User: An arginine sits in a helix of my target, an acyl-CoA thioester hydrolase from Bacillota, facing an antibody Fv. What surrounds it?

The target sequence is MNKIAPYERKVFYYETDKMSIMHHSNYIRIFEETRVHFLAQAGMPFEDIEARGILMPVLSVECSYKRPLTFDEPFAVYPEITGFNGTTLKLSYKIYSRKTGELCVEGSSSHCFTDNDLKPLRTKHNYPDIYALFKEYLGIKTGPET

The starting Fv is VH: EVQLQESGPSLVKPSQTLSLTCSVTGDYYSRILWSWIRKFPGNKLEYMGYITSSGETDYHPSLKSRISITRDTSKNQHYLQLSSVTTEDTATYYCANTVLLYWGEGTLVTVSA VL: DIVLTQSPATLSVTPGDSVSLSCRASQSIGKDLHWYQQKSHESPRLLIKYASKLQSGIPSRFSGSGSGTDFTLSINSVETEDFGMYFCQQTKKFPYTFGGGTKLEIK

A model of the two together, with the target as the first chain:
């Protein structure tokens, strides 16, 4: 099983508001960047999933804002797959400042698998590699440890 | 670098069980899904079945009564057992990781009296 | 089972020719069609995944196209190292199946 490194970058200027604080809506986009980064590291890049005619629409997103991130602040996002039953997928995200080491954002998202017509797919029998990938990573923490 | 190597006997008598091992080596590797494929004389390829990292299996319908694919995760090995073999089971047997694949080098198994 | 029919069975060409190999599925498989090359005494080598995605390390003279039931592997300006067997494989529906192969040989 491939090890998953956290997603890391700095806050971009255009992502901040008048107070130089990352606008809360950008964390949803950062969660998506993290999912793409996760799948690439897991050996099933998102482009391969899409080439098979499989979509992963977002069903829900939640964010809790603990501490702000500011312009040019380095951060790391630690994903975890917290639920998977072959038709729906749940992730959690924890964002830490690399400057202070503090937890800044907690979040979660839920997804389903569909064809290009947004009709639900069941992965266990028809996409056993996708099913096995998410089952293997279910509950695997990417850091940091408590 | 991931490497796949098949091992087992090259000659099996009719009615016996063919048993093959696939060994996976390398520093980091995907253990998501492992396949067994065989190539008959005449270049016909048959996908025999798979086992996933979560233990799910599926087998070609023509083989389902005599095939078993298993794994030992502590040894990074996967196993093929094919019971009640006949001369029609003579083929080169490959293991492969995922459906899209690193193939092993293959091992010829001849079934004859 | 989904039957894949490859044509022609044998394709005889001179190096430098451009060629197309056909794979037809008995029912729609979307883009879940993959192309392999197998030379004598070697394991199959993946060339193209998901109908059109060229694999790393495969020369750009290889390309794939199609979706649904009709798929094509194209080789632009065949080189001597390209002669051998070519197989298509579907992974849309289990049991996964292979085509019967096309032999690419020197004229």
């Amino acid at each position: 099983m491939n090890k998953i490194a956290p997603y890391e970058r700095k806050v971009f200027y255009y992502e901040t508001d008048k107070m130089s604080i990352m606008h809360h809506s950008n964390y949803i986009r950062i969660f998506e960047e993290t999912r793409v980064h996760f799948l690439a590291q897991a050996g099933m890049p998102f482009e391969d999933i899409e080439a098979r005619g499989i979509l992963m629409p977002v069903l829900s997103v939640e964010c809790s804002y603990k501490r702000p991130l500011t312009f040019d602040e380095p951060f790391a996002v630690y994903p975890e797959i917290t639920g998977f039953n072959g038709t729906t997928l749940k992730l959690s995200y924890k964002i830490y400042s690399r400057k202070t080491g503090e937890l800044c954002v907690e979040g979660s998202s839920s997804h389903c698998f569909t064809d290009n017509d947004l009709k639900p797919l069941r992965t266990k029998h028809n996409y056993p590699d996708i099913y096995a990938l998410f089952k293997e990573y279910l509950g695997i923490k990417t850091g940091p440890e408590t | 670098e991931v490497q796949l190597q098949e091992s087992g006997p090259s000659l099996v008598k009719p009615s016996q069980t063919l048993s093959l091992t696939c060994s996976v080596t390398g520093d980091y590797y995907s253990r998501i899904l492992w396949s067994w494929i065989r190539k008959f004389p005449g270049n016909k390829l048959e996908y025999m079945g798979y086992i996933t990292s979560s233990g799910e299996t599926d087998y070609h319908p023509s083989l389902k009564s005599r095939i078993s694919i298993t794994r030992d995760t502590s040894k990074n090995q996967h196993y093929l057992q094919l019971s009640s073999v006949t001369t029609e089971d003579t083929a080169t047997y490959y293991c492969a990781n995922t459906v899209l694949l690193y193939w092993g080098e293959g091992t010829l198994v001849t079934v004859s009296a | 089972d989904i039957v894949l029919t490859q044509s022609p069975a044998t394709l005889s060409v001179t190096p430098g020719d451009s060629v197309s190999l056909s794979c037809r599925a008995s029912q729609s498989i979307g883009k879940d069609l993959h192309w392999y090359q197998q030379k004598s005494h070697e394991s199959p080598r993946l060339l193209i995944k998901y109908a059109s995605k060229l694999q790393s390390g495969i020369p750009s003279r290889f390309s794939g196209s199609g979706s649904g039931t009709d798929f094509t592997l194209s080789i632009n300006s065949v080189e001597t190292e390209d002669f051998g067997m070519y197989f298509c494989q579907q992974t849309k529906k289990f049991p996964y199946t292979f085509g019967g192969g096309t032999k690419l040989e020197i004229k």

Reply: With each chain numbered sequentially, that is target R52, which forms a salt bridge with light-chain D32. Light-chain Y50 lies against it and target D48 and A51, while light-chain K92 hydrogen bonds to target Y127. Heavy-chain I32, L33, Y50 and T52 cover the target stretch from P128 to E136. All structures and outcomes here come from computation rather than measurement.

User: Are light-chain D32R and K92S bad news for binding?

Reply: Yes, very bad news in the prediction. The mutant has no reliable pose, so the starting design remains the baseline. Light-chain D32R puts a positive charge where an acid pairs with target R52, and K92S shortens the residue bonded to target Y127. Repulsion is plausible, but either mutation could be responsible.

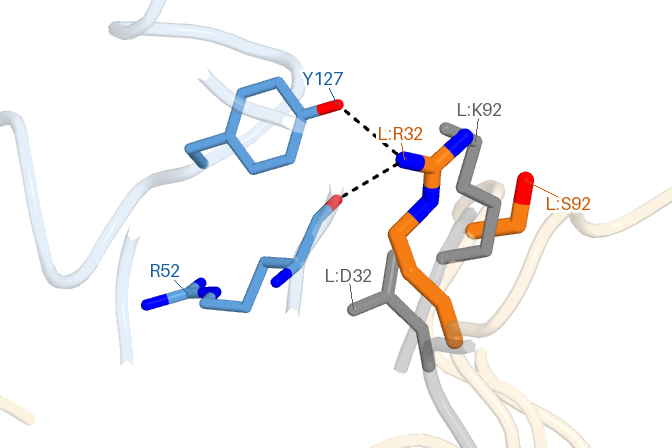
Light-chain D32R and K92S are shown near target R52 and Y127, with old side chains gray, new ones orange and target residues blue. Each close-up shows one of several predicted models, with close polar atoms joined by dashes; only those that persist from model to model count as bonds in the text.

User: Does binding rise after heavy-chain S30N and light-chain G30H?

Reply: Yes, it is predicted to rise, and this mutant becomes the baseline. Light-chain G30 has no lasting contact, whereas histidine reaches the backbone of target A51 with a hydrogen bond. Heavy-chain position 30 engages the target in neither form, so the histidine is the likelier contributor, though it is not tested alone.

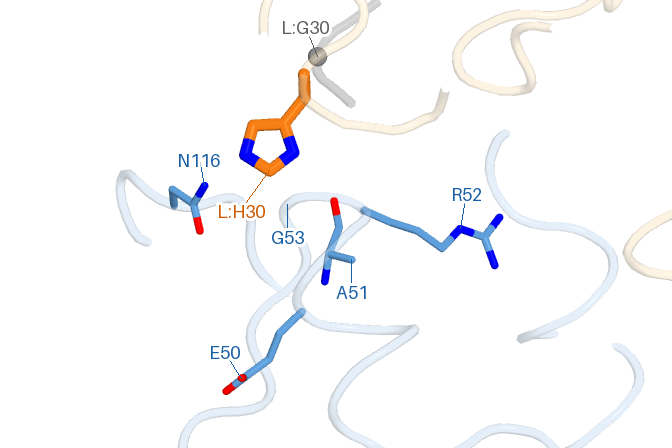
Light-chain G30H is shown with target E50, A51, R52, G53 and N116.

User: Is a mutant with heavy-chain S53M and light-chain Y96D worth synthesizing for tighter binding?

Reply: No, it is expected to bind far worse, and its placement is uncertain. Methionine lacks the hydroxyl with which heavy-chain S53 can bond to target E136. Light-chain Y96 only grazes target P128, but replacing its ring with a charge may also be costly.

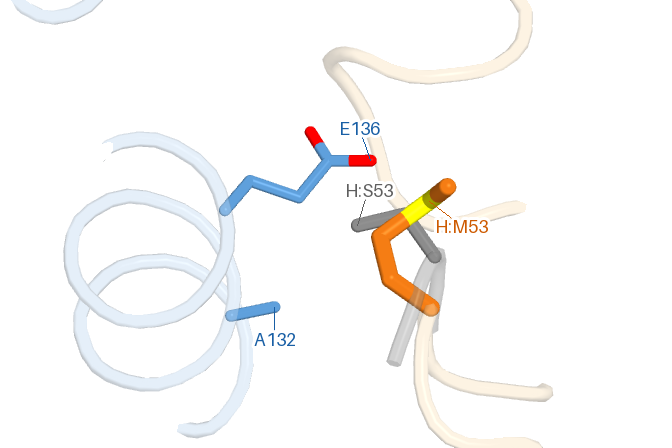
Heavy-chain S53M is shown near target A132 and E136, with the mutant laid onto the earlier pose.

User: How would heavy-chain T52Y with S54V fare against the baseline?

Reply: Likely far worse. No dependable pose emerges. Heavy-chain T52 fits against target P128 and A132, where a tyrosine may be too bulky. Heavy-chain S54 only brushes target Y131 and A132, and valine's share of the loss is unclear.

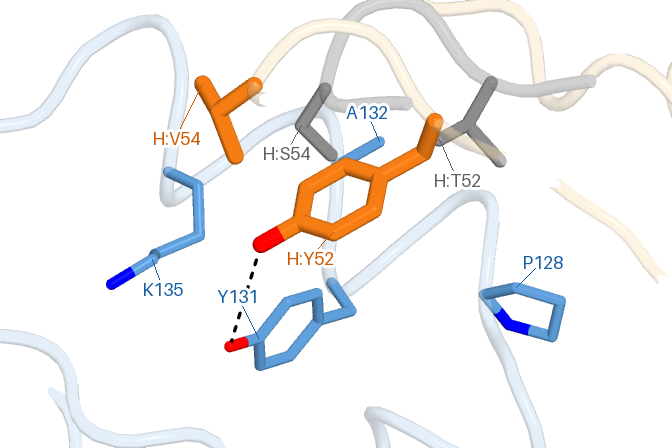
Heavy-chain T52Y and S54V are shown with target P128, Y131, A132 and K135.

User: Is binding lost with heavy-chain Y28R and light-chain Y96V?

Reply: Yes, predicted binding declines. Heavy-chain Y28 rests on target N2, and arginine finds no replacement contact. Light-chain V96 gives up the tyrosine's slight touch on target P128. Light-chain H30 gains a hydrogen bond to target N116, apparently too little to offset removing the aromatic rings.

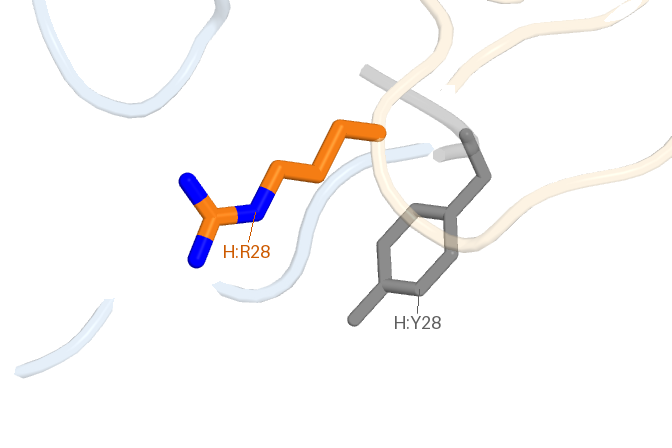
Heavy-chain Y28R is shown with the old binder laid onto the new pose and no target residue near enough to draw.

User: Any binding benefit from heavy-chain L100F and light-chain D32A?

Reply: Yes, a predicted benefit, and both carry forward. In the baseline, light-chain D32 simply packs against target R52, and alanine only skims A51 and R52. Light-chain H30 loses its bond to target A51, but K31 beside it gains a backbone-to-backbone one. A small side chain may let the loop settle against the helix, and the acid appears dispensable. Heavy-chain position 100 has no stable contact before or after, so any contribution is probably indirect.

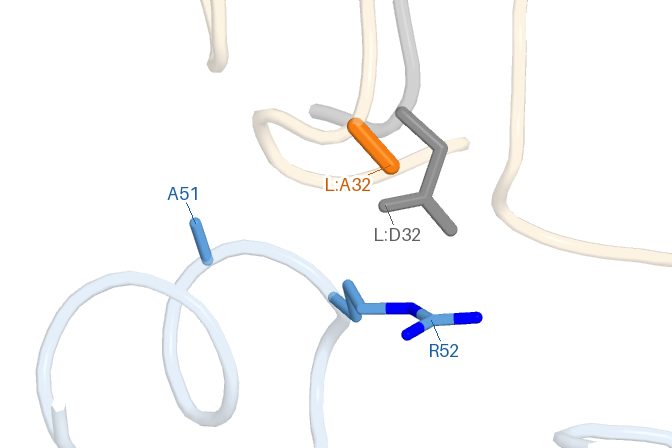
Light-chain D32A is shown beside target A51 and R52.

User: Are heavy-chain T52F and light-chain K53G bad news?

Reply: Yes, modelled binding falls sharply. Glycine removes the salt bridges from light-chain K53 to target E47 and D48. Phenylalanine keeps the threonine's contact with target P128 but trades A132 for K124 and Y131. Although heavy-chain E56 gains a salt bridge to target K124, heavy-chain I32 leaves target D129 and L133, and heavy-chain S53 lets go of target E136. As with tyrosine, a ring here may crowd the fit.

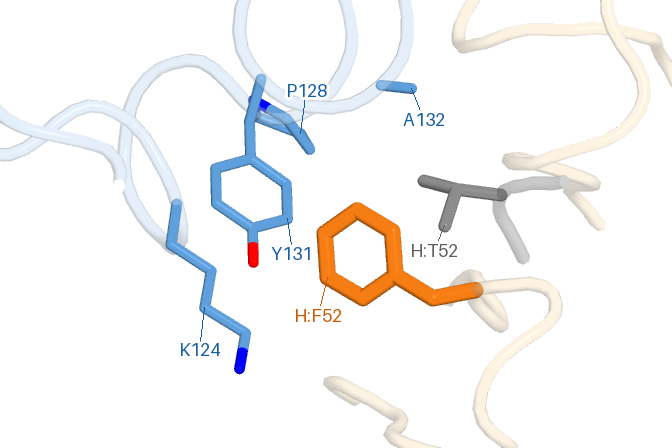
Heavy-chain T52F is shown with target K124, P128, Y131 and A132.

User: Does binding rise with heavy-chain L33N and light-chain T91F?

Reply: No, it falls steeply in the prediction, and the pose shifts. Asparagine loses the leucine's packing on target P128 and D129. Light-chain T91 is only just touching target R52, while phenylalanine presses on A51 and R52 and bonds to R52 through backbone. Meanwhile heavy-chain I32 slips off target A132 and E136, and heavy-chain T52 off target P128. The light chain's gains seem not to cover the heavy chain's losses.

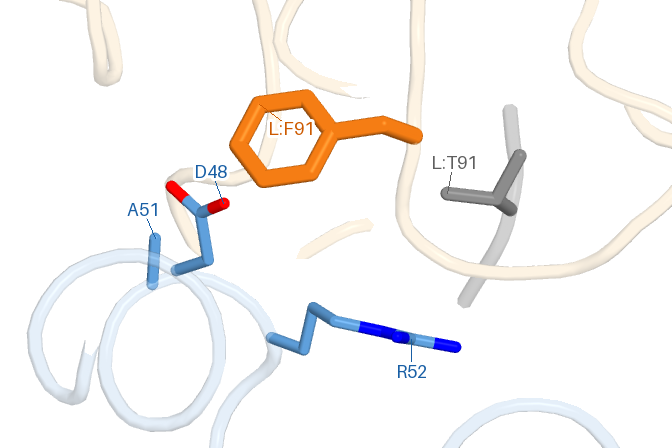
Light-chain T91F is shown with target D48, A51 and R52.

User: Would heavy-chain Y29R with light-chain K92V be worth making?

Reply: Yes, likely worth it: predicted binding improves, making this the baseline. Heavy-chain R29 reaches target N2, where tyrosine has no steady partner. Light-chain V92 still bonds to target Y127, through backbone. Around it, light-chain T91 and F94 gain backbone hydrogen bonds with target R52 and N126 respectively, and light-chain Y96 bonds to target R52. The branched valine may steady CDR-L3, though the credit is shared.

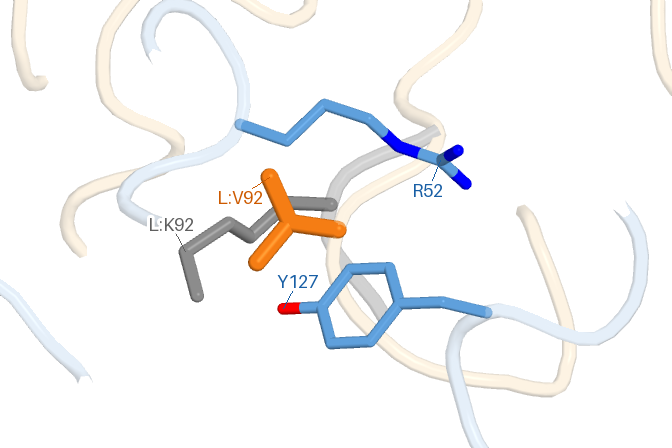
Light-chain K92V is shown with target R52 and Y127.

User: How would the binder fare with heavy-chain Y50R and light-chain K53E?

Reply: Likely far worse than the baseline, with no trustworthy pose. Heavy-chain Y50R replaces a ring lying on target P128 with a flexible, charged side chain. Light-chain K53E turns the partner of target E47 and D48 into another acid, which probably repels them.

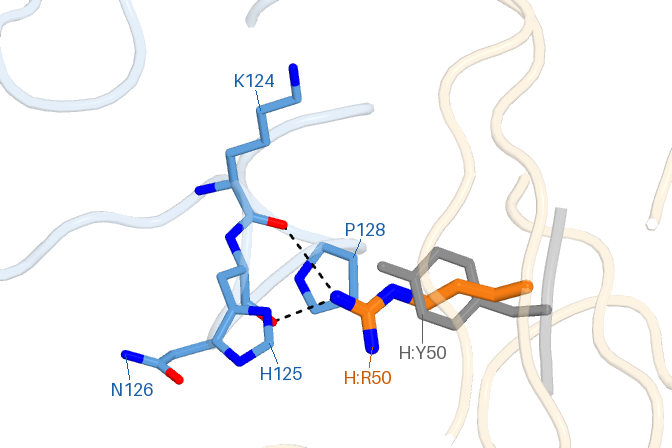
Heavy-chain Y50R is shown with target K124, H125, N126 and P128.

User: Do heavy-chain S54N and light-chain F94M cost any binding?

Reply: No, a gain is predicted, and both join the baseline. Light-chain M94 keeps the backbone bond to target N126 and adds packing on H125 and P128, perhaps because methionine bends to fit where a rigid ring cannot. Heavy-chain N54 remains peripheral, grazing target K135 as well as E136, and heavy-chain R29 comes off target N2.

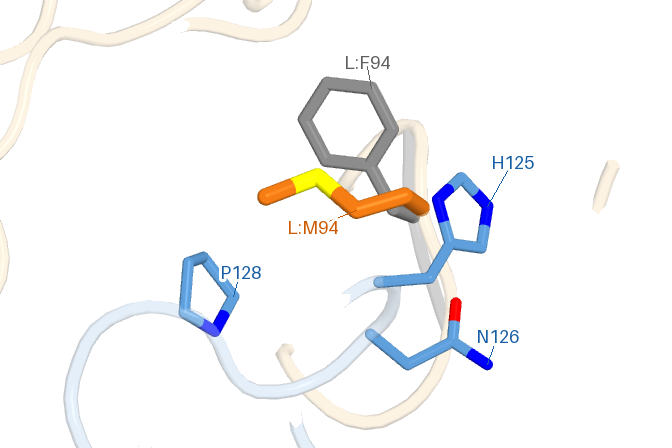
Light-chain F94M is shown with target H125, N126 and P128.

User: Any benefit from light-chain I29Y and T91N?

Reply: None. They are a large predicted liability. Light-chain position 29 loses its faint contact with target A51, and position 91 its backbone bond to target R52. Light-chain K31 also loses its packing on target A51, and light-chain A32 its backbone bond there. Since backbone contacts suffer, the original side chains may be supporting the shape of the loops.

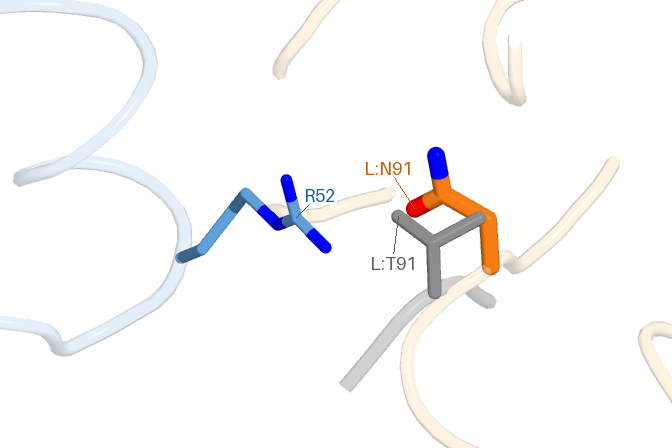
Light-chain T91N is shown beside target R52.

User: Are light-chain V92S and K93R bad news for binding?

Reply: Yes, the predicted drop is large. Serine keeps neither the valine's packing on target R52 nor its backbone bond to Y127, and arginine loses the lysine's slight contact with target N126. Light-chain T91 also releases target R52, and light-chain M94 leaves target H125. Both mutants with serine at light-chain 92 fare badly, which hints that it is too small or polar, although each has another mutation.

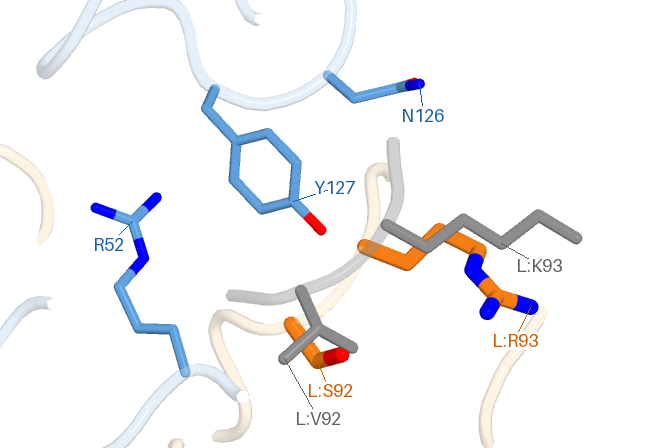
Light-chain V92S and K93R are shown with target R52, N126 and Y127.

User: Does binding rise after heavy-chain E56D and light-chain K53R?

Reply: No, it is computed to fall. Light-chain R53 preserves the salt bridges to target E47 and D48 and adds packing on E47. Heavy-chain D56, however, loses the glutamate's salt bridge to target K124 and only brushes K124 and Y131. The shorter acid is the likelier cause, since it keeps the charge without the reach.

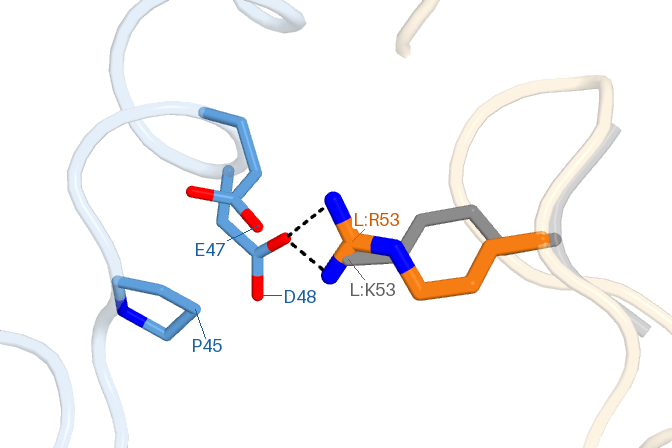
Light-chain K53R is shown with target P45, E47 and D48.

User: Is a mutant with heavy-chain L33Q and light-chain Y96W worth synthesizing?

Reply: No, it probably binds far worse. Glutamine trades the leucine's packing on target P128 and D129 for a hydrogen bond to the D129 backbone. Tryptophan rests on target D129 but, lacking a hydroxyl, loses the tyrosine's bonds to target R52 and the N126 backbone. Heavy-chain I32 also comes away from target E136.

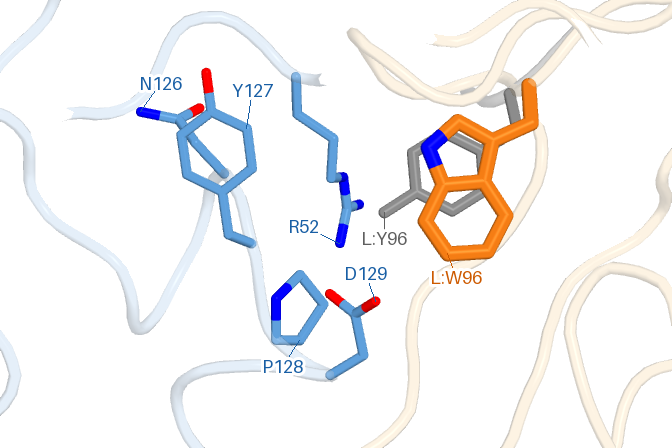
Light-chain Y96W is shown with target R52, N126, Y127, P128 and D129.

User: Which design comes out best, and what does this target want?

Reply: The best carries heavy-chain Y29R, S30N, S54N and L100F with light-chain G30H, D32A, K92V and F94M. It is predicted to bind far better than the start, with a confidently modelled interface.

Its sequence is VH: EVQLQESGPSLVKPSQTLSLTCSVTGDYRNRILWSWIRKFPGNKLEYMGYITSNGETDYHPSLKSRISITRDTSKNQHYLQLSSVTTEDTATYYCANTVFLYWGEGTLVTVSA VL: DIVLTQSPATLSVTPGDSVSLSCRASQSIHKALHWYQQKSHESPRLLIKYASKLQSGIPSRFSGSGSGTDFTLSINSVETEDFGMYFCQQTVKMPYTFGGGTKLEIK

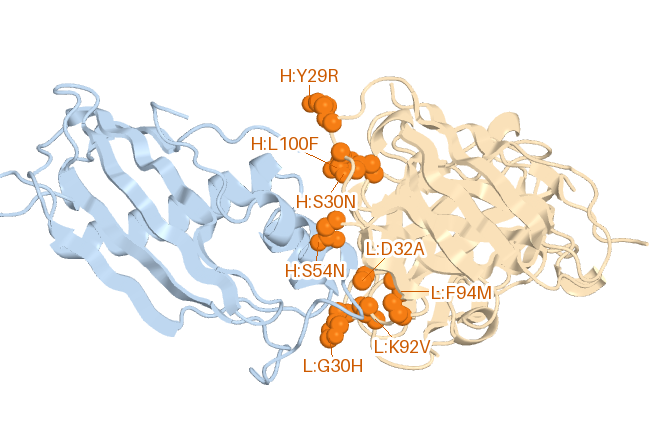
The final complex is shown with the target pale blue, the binder pale orange and the side chains that differ from the start as orange spheres.

Around target A51 and R52, the predictions favor close backbone contact, with light-chain H30, a small A32, T91, a nonpolar V92 and the hydroxyl of Y96, alongside the ring of light-chain Y50. Along target H125 to P128, they favor a flexible, hydrophobic light-chain M94. From target P128 to E136, they favor packing by heavy-chain I32, L33, Y50 and a compact T52, with heavy-chain S53 bonding to target E136. Charges should be complementary and long enough to reach: light-chain K53 for target E47 and D48, and heavy-chain E56 for target K124.

Because mutations come in pairs, individual causes remain inferences. Still, the predictions argue against rings at heavy-chain 52, polar replacements for heavy-chain L33, shortening heavy-chain E56, arginine at light-chain 32, serine at light-chain 92, replacing light-chain T91 or Y96, and removing or reversing the charge at light-chain 53.